Minibinder variants against ubiquitin thioesterase OTU

A tryptophan on a helix is the most distinctive residue of this site on ubiquitin thioesterase OTU, a protein from flowering plants (Mesangiospermae). Other aromatic residues and several glutamates lie around it. Single swaps were made in a 63-residue minibinder against this site, and each variant was compared with the best design so far. All structures and outcomes were computed rather than measured, so real binding may differ.

Target sequence: MFISAGITGDGRCLFRSVVHGACLRAGRPVPKENVIQELADDLRTKVVKELIKRRTETEWFLEGDFETYVSDMRRSHVWGGEPELLMSSHVLKVPITVSMWDKRTRCIKAIAEYGHEEYGNEKPVSVLYHDYGHYDLLKTPPLT

Starting binder sequence: STKLKRRARRILIKFIKKLKKRGGVSKESVEILERYYDLLKNNDLTFDQLFRIRKELDEIEKE

Predicted complex (target, then binder):
């Protein structure tokens, strides 16, 4: 099992993790840091467009005013969360699995899934959720 | 499990309680509301399941 290096709190960690995982899923080499950052910012833009496209499906569970939420999410340093993972799955048309370290069993456990009903269960983009809201790439998804 | 899922669950439970208190819904719809309430309280639902429940609550609200 491999977990990518820890994420600094610059707000891009979710999008960077998803981009990195999508590249691995497509069989492409891991891009250089500046390319990952550009792709992450591009993914953020597409995710915001997807949120707007799917407003009737998503607005009711978002915190705060919808227009304020999407306006804030356009900014490159705003931390993404679960709505952005769900939209990323739709934008990329891939399943995404979120996992977390379980201290009791000393293993990685899946805690959330996005897009599995629509895009299948094979080779999900896997991310690791940390206690403080940070996301990392998970190269070897846990068995669920 | 997650902050967003807990928020969604809380909103749906409140919506069910609102519909039951308002009245004017059929007895069949009340049974459906009770089933969703139990499902939300006792299960770790996916976002797709939560979205479907929301859509059905919206239809019951039109009654």

In the first variant, phenylalanine 47 to methionine replaced a ring on the binder's third helix that lay against target Tyr114. The predicted outcome for binding was a large improvement, and the swap was carried forward. Met47 still touched Tyr114, and binder Thr2 gained contact with target Ile111. A flexible chain may have fitted beside the tyrosine more easily than a rigid ring.

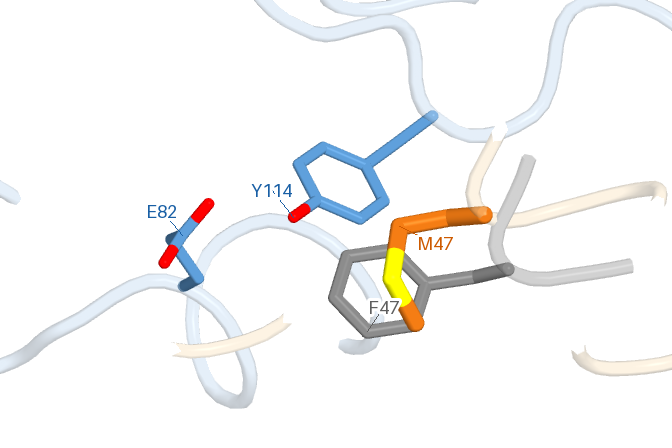
Phenylalanine 47 to methionine, with the old side chain gray, the new one orange, and target Glu82 and Tyr114 blue. Here and below, any dashes link polar atoms that lie close in one sampled model; the description keeps to bonds found in a majority of the models.

Arginine 7 to glutamate changed a first-helix residue that hydrogen bonded to the backbone of target Phe61 and Leu62 and rested against Glu63. The modelled hold on the target was much looser, and the binder could not be placed reliably. Glutamate cannot donate those hydrogen bonds, and Glu63 probably repelled it.

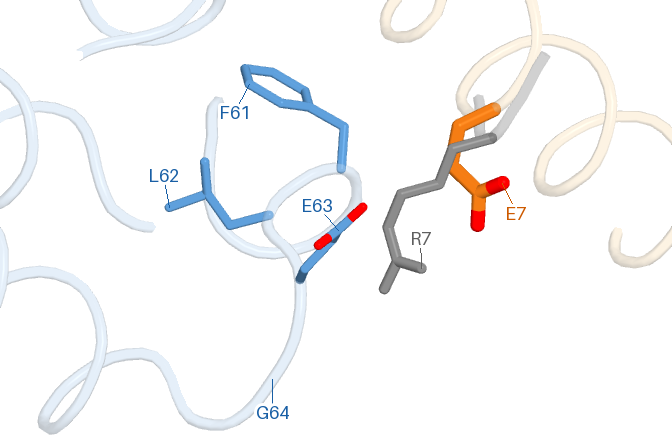
Arginine 7 to glutamate, with target Phe61, Leu62, Glu63 and Gly64.

Phenylalanine 51 to tryptophan enlarged a third-helix ring that touched target Trp60, Phe61 and Leu86. The computed outcome for engagement was a loss. Trp51 met target Thr56, Glu57 and Trp60, while binder Met47 left target Tyr114 and binder Arg7 lost its bond to target Leu62. The larger ring probably did not fit the same space and displaced its neighbours.

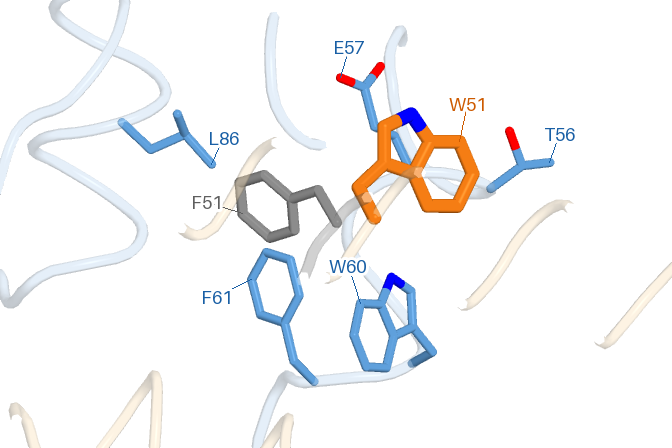
Phenylalanine 51 to tryptophan, with target Thr56, Glu57, Trp60, Phe61 and Leu86.

Threonine 2 to histidine altered the binder's opening loop, where threonine hydrogen bonded to target Glu82 and touched Ile111. Taken alone, this variant was predicted to bind far less tightly than the best design so far. His2 kept those contacts and reached target Tyr129, while binder Arg7 traded its bond to target Leu62 for a salt bridge with Glu63. These contacts did not explain so large a drop.

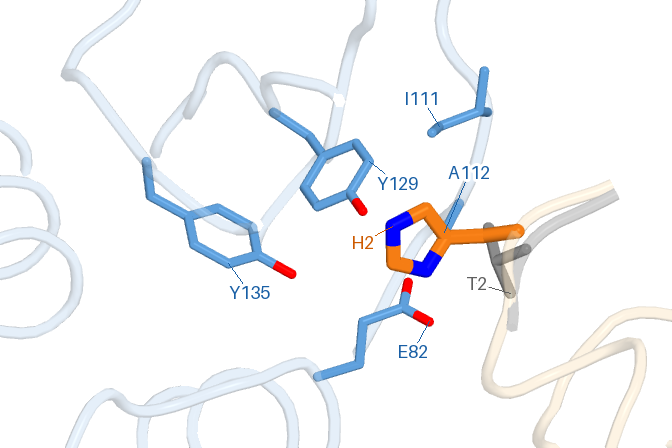
Threonine 2 to histidine, with target Glu82, Ile111 and Tyr129.

Threonine 2 to glutamine replaced the same partner of target Glu82 and Ile111 with a longer polar chain. Expected affinity was sharply lowered, and no dependable bound arrangement emerged. Together with the histidine result, this suggested that the position needed threonine's compact shape as well as a hydrogen bond.

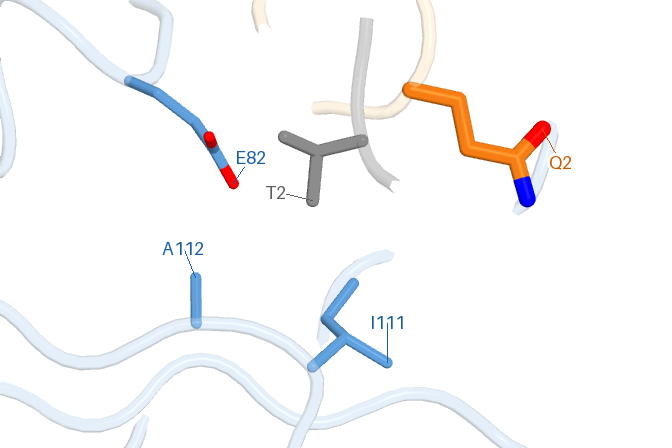
Threonine 2 to glutamine, with target Glu82, Ile111 and Ala112.

Arginine 7 to lysine kept the positive charge of the residue that bonded to the backbone of target Phe61 and Leu62. Predicted binding was far worse than that of the best design so far. Lys7 formed a salt bridge with target Glu63 but lost the backbone bonds. Charge alone apparently could not replace arginine's guanidinium group, which donates hydrogen bonds in several directions.

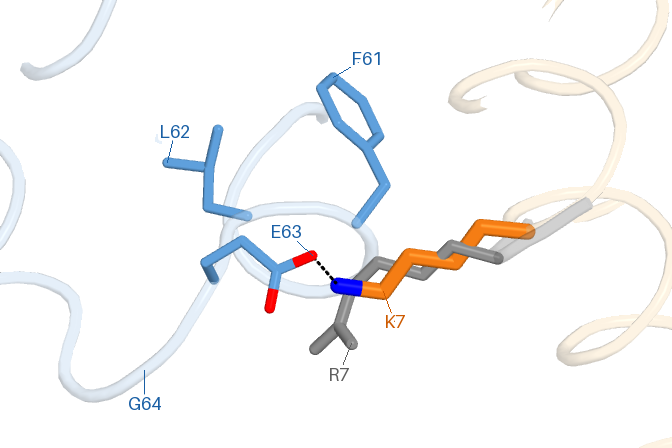
Arginine 7 to lysine, with target Phe61, Leu62, Glu63 and Gly64.

Arginine 52 to isoleucine changed a third-helix residue that formed a salt bridge with target Glu117. The result was a decline in computed binding. Ile52 made no consistent contact with the target, so the missing charge pair was the likely cost.

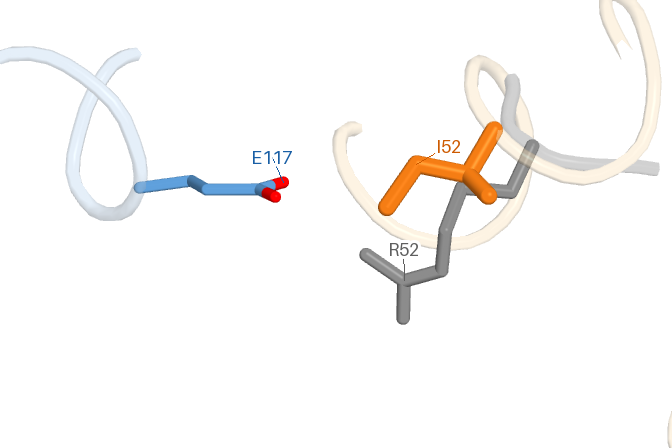
Arginine 52 to isoleucine, with target Glu117.

Arginine 52 to methionine put an unbranched, neutral chain in place of that same partner of target Glu117. The modelled hold was looser. Met52 also found no lasting contact, suggesting that length and flexibility could not stand in for the charge.

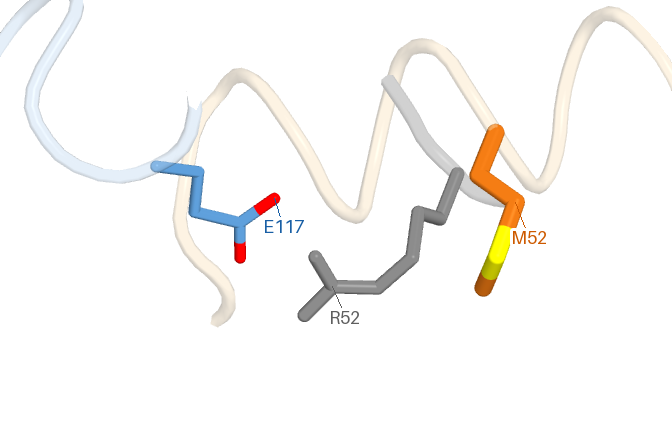
Arginine 52 to methionine, with target Glu117.

Arginine 54 to isoleucine shortened a third-helix side chain that lay against target Trp60. The outcome for predicted engagement was a large loss, and the binder's placement became uncertain. A short, branched chain may have been unable to cover the tryptophan as arginine did.

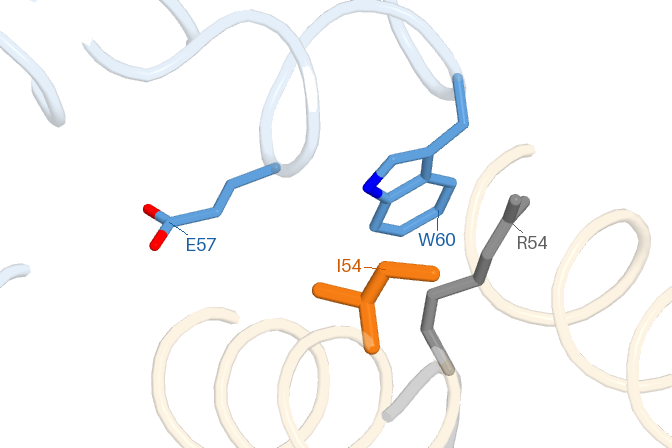
Arginine 54 to isoleucine, with target Glu57 and Trp60.

Alanine 8 to serine added a hydroxyl to a first-helix residue touching target Trp60. This variant was expected to bind about as tightly as the best design so far, and alanine was retained. Ser8 still touched Trp60, probably because it was small enough for the same space.

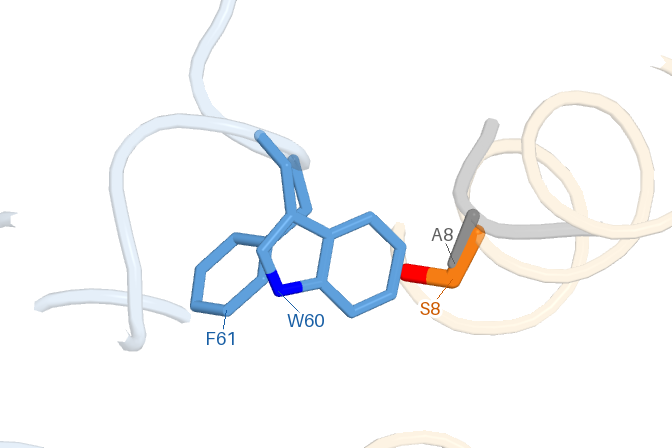
Alanine 8 to serine, with target Trp60 and Phe61.

Phenylalanine 51 to valine removed the ring that touched target Trp60, Phe61 and Leu86. Predicted affinity was raised, and the swap was carried forward alongside Met47. Val51 lay against target Glu57, with which binder Lys55 gained a salt bridge. Binder Asp48 moved away from the like charge of target Glu117 and bonded to the backbone of Gly115, although binder Arg7 lost its bond to target Leu62. In contrast to tryptophan, the smaller residue may have let the third helix settle into better polar contacts.

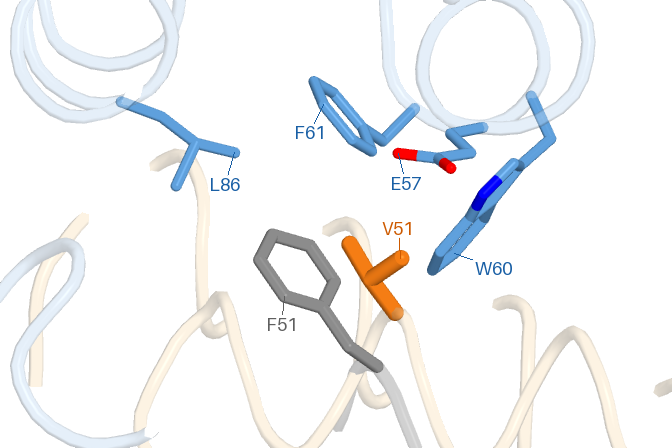
Phenylalanine 51 to valine, with target Glu57, Trp60, Phe61 and Leu86.

Isoleucine 11 to methionine changed another first-helix neighbour of target Trp60. Computed binding was worse than that of the best design so far. Met11 still touched the ring, so the contacts offered no clear explanation, though the stiffer isoleucine may have fitted more snugly.

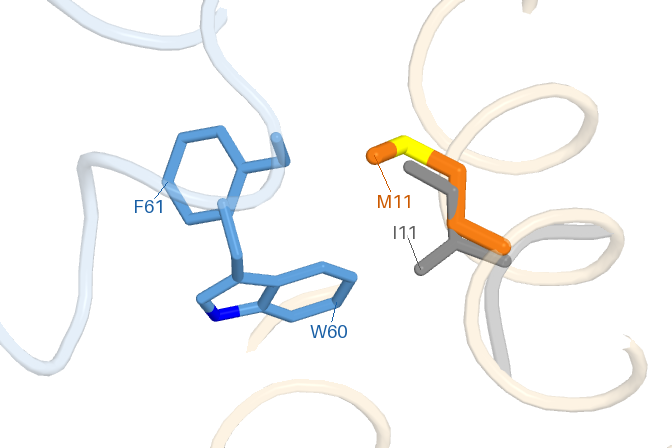
Isoleucine 11 to methionine, with target Trp60 and Phe61.

Arginine 54 to phenylalanine placed an aromatic ring where arginine lay against target Trp60. There was essentially no change in predicted binding, and arginine stayed. Phe54 kept the contact. Although isoleucine had been tried in an earlier background, the comparison suggested that reach and a flat surface mattered more here than charge.

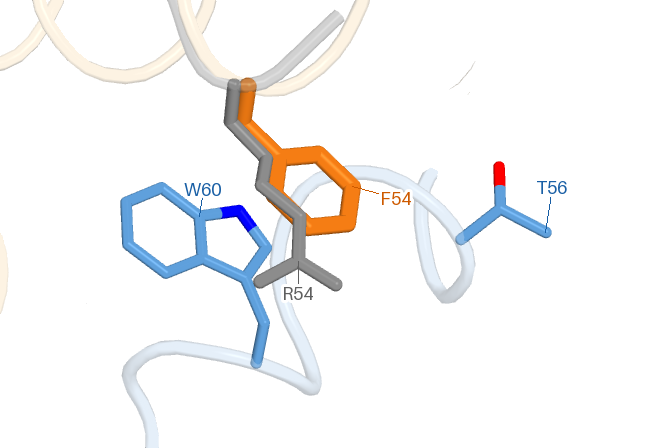
Arginine 54 to phenylalanine, with target Thr56 and Trp60.

Arginine 7 to isoleucine replaced the side chain that still bonded to the backbone of target Phe61 and touched Glu63. The modelled hold was much looser, with no trustworthy position for the binder. As with glutamate and lysine, losing arginine's hydrogen bonding to the backbone was the likely cause.

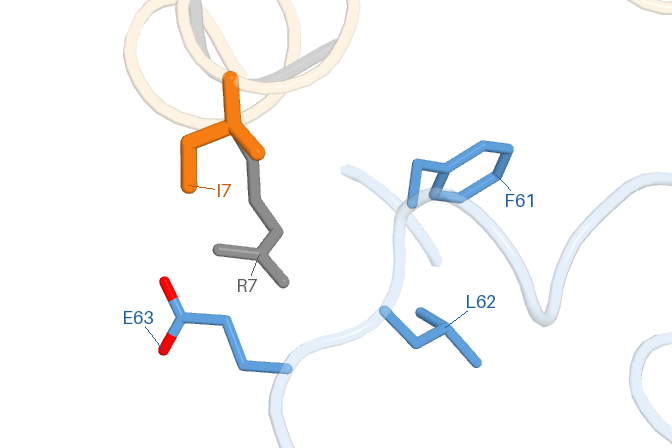
Arginine 7 to isoleucine, laid onto the earlier design's pose, with target Phe61, Leu62 and Glu63.

Lysine 5 to alanine trimmed a first-helix residue that only grazed target Ile111. Expected affinity was raised, and the swap was carried forward. Ala5 had no regular partner on the target, but binder Asp48 gained contact with target Tyr114. The benefit was probably indirect, perhaps through alanine's tendency to stabilize helices.

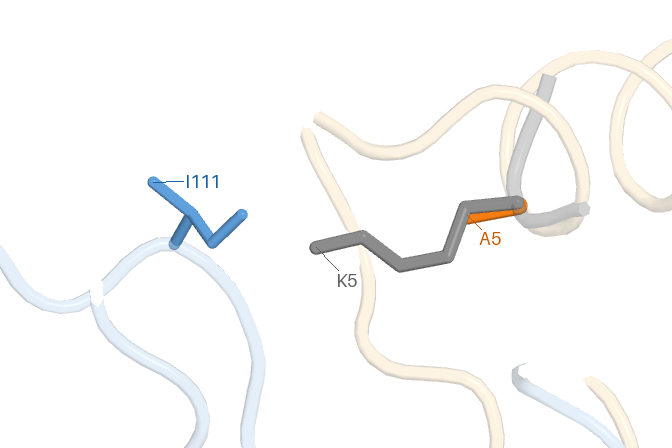
Lysine 5 to alanine, with target Ile111.

Lysine 41 to methionine changed a second-helix residue with no persistent target contact. Predicted binding was on par with that of the best design so far, and lysine was kept. Met41 also stayed clear of the target, which probably explained the lack of effect.

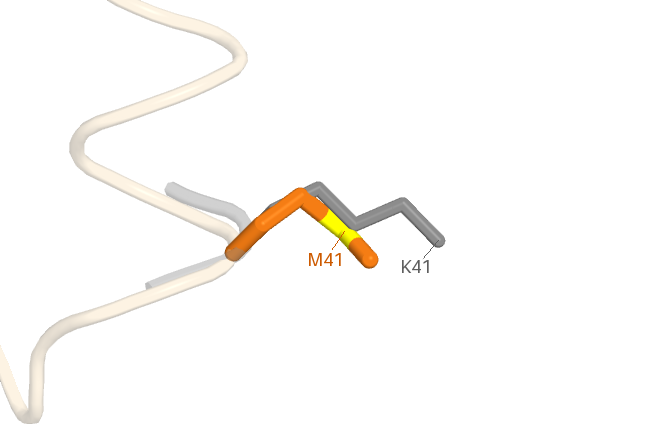
Lysine 41 to methionine, with no target residue near enough to be drawn.

The best design overall combined phenylalanine 47 to methionine, phenylalanine 51 to valine and lysine 5 to alanine. It was predicted to bind far better than the starting design, and its interface was modelled with confidence.

Final binder sequence: STKLARRARRILIKFIKKLKKRGGVSKESVEILERYYDLLKNNDLTMDQLVRIRKELDEIEKE

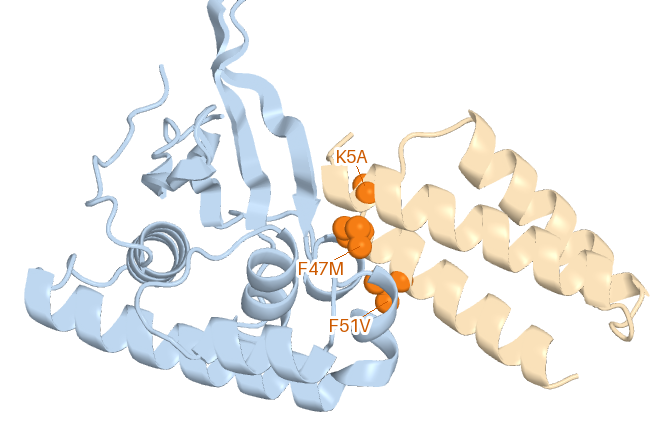
The final complex, with the target pale blue, the binder pale orange and side chains that differ from the start as orange spheres.

The predictions favored a binder that surrounded target Trp60 with a small residue at position 8, isoleucine at 11, leucine at 12, and arginine or phenylalanine at 54. They strongly favored binder Arg7 for the backbone of target Phe61 and nearby Glu63, and binder Thr2 for target Glu82. Binder Leu4, which like Leu12 was never varied, lay against target Phe61, Glu82 and Pro83. Alanine was preferred to lysine at binder position 5.

On the binder's third helix, the predictions favored flexible Met47 against target Phe61 and Tyr114, and compact Val51 against target Glu57 and Phe61. Positive charges at binder positions 52 and 55 paired with target Glu117 and Glu57, respectively. The choices to avoid in the binder, on this computed evidence, were phenylalanine at 47, bulky rings at 51, larger polar residues at 2, methionine at 11, isoleucine at 54, hydrophobic residues at 52, and replacing Arg7, even with lysine.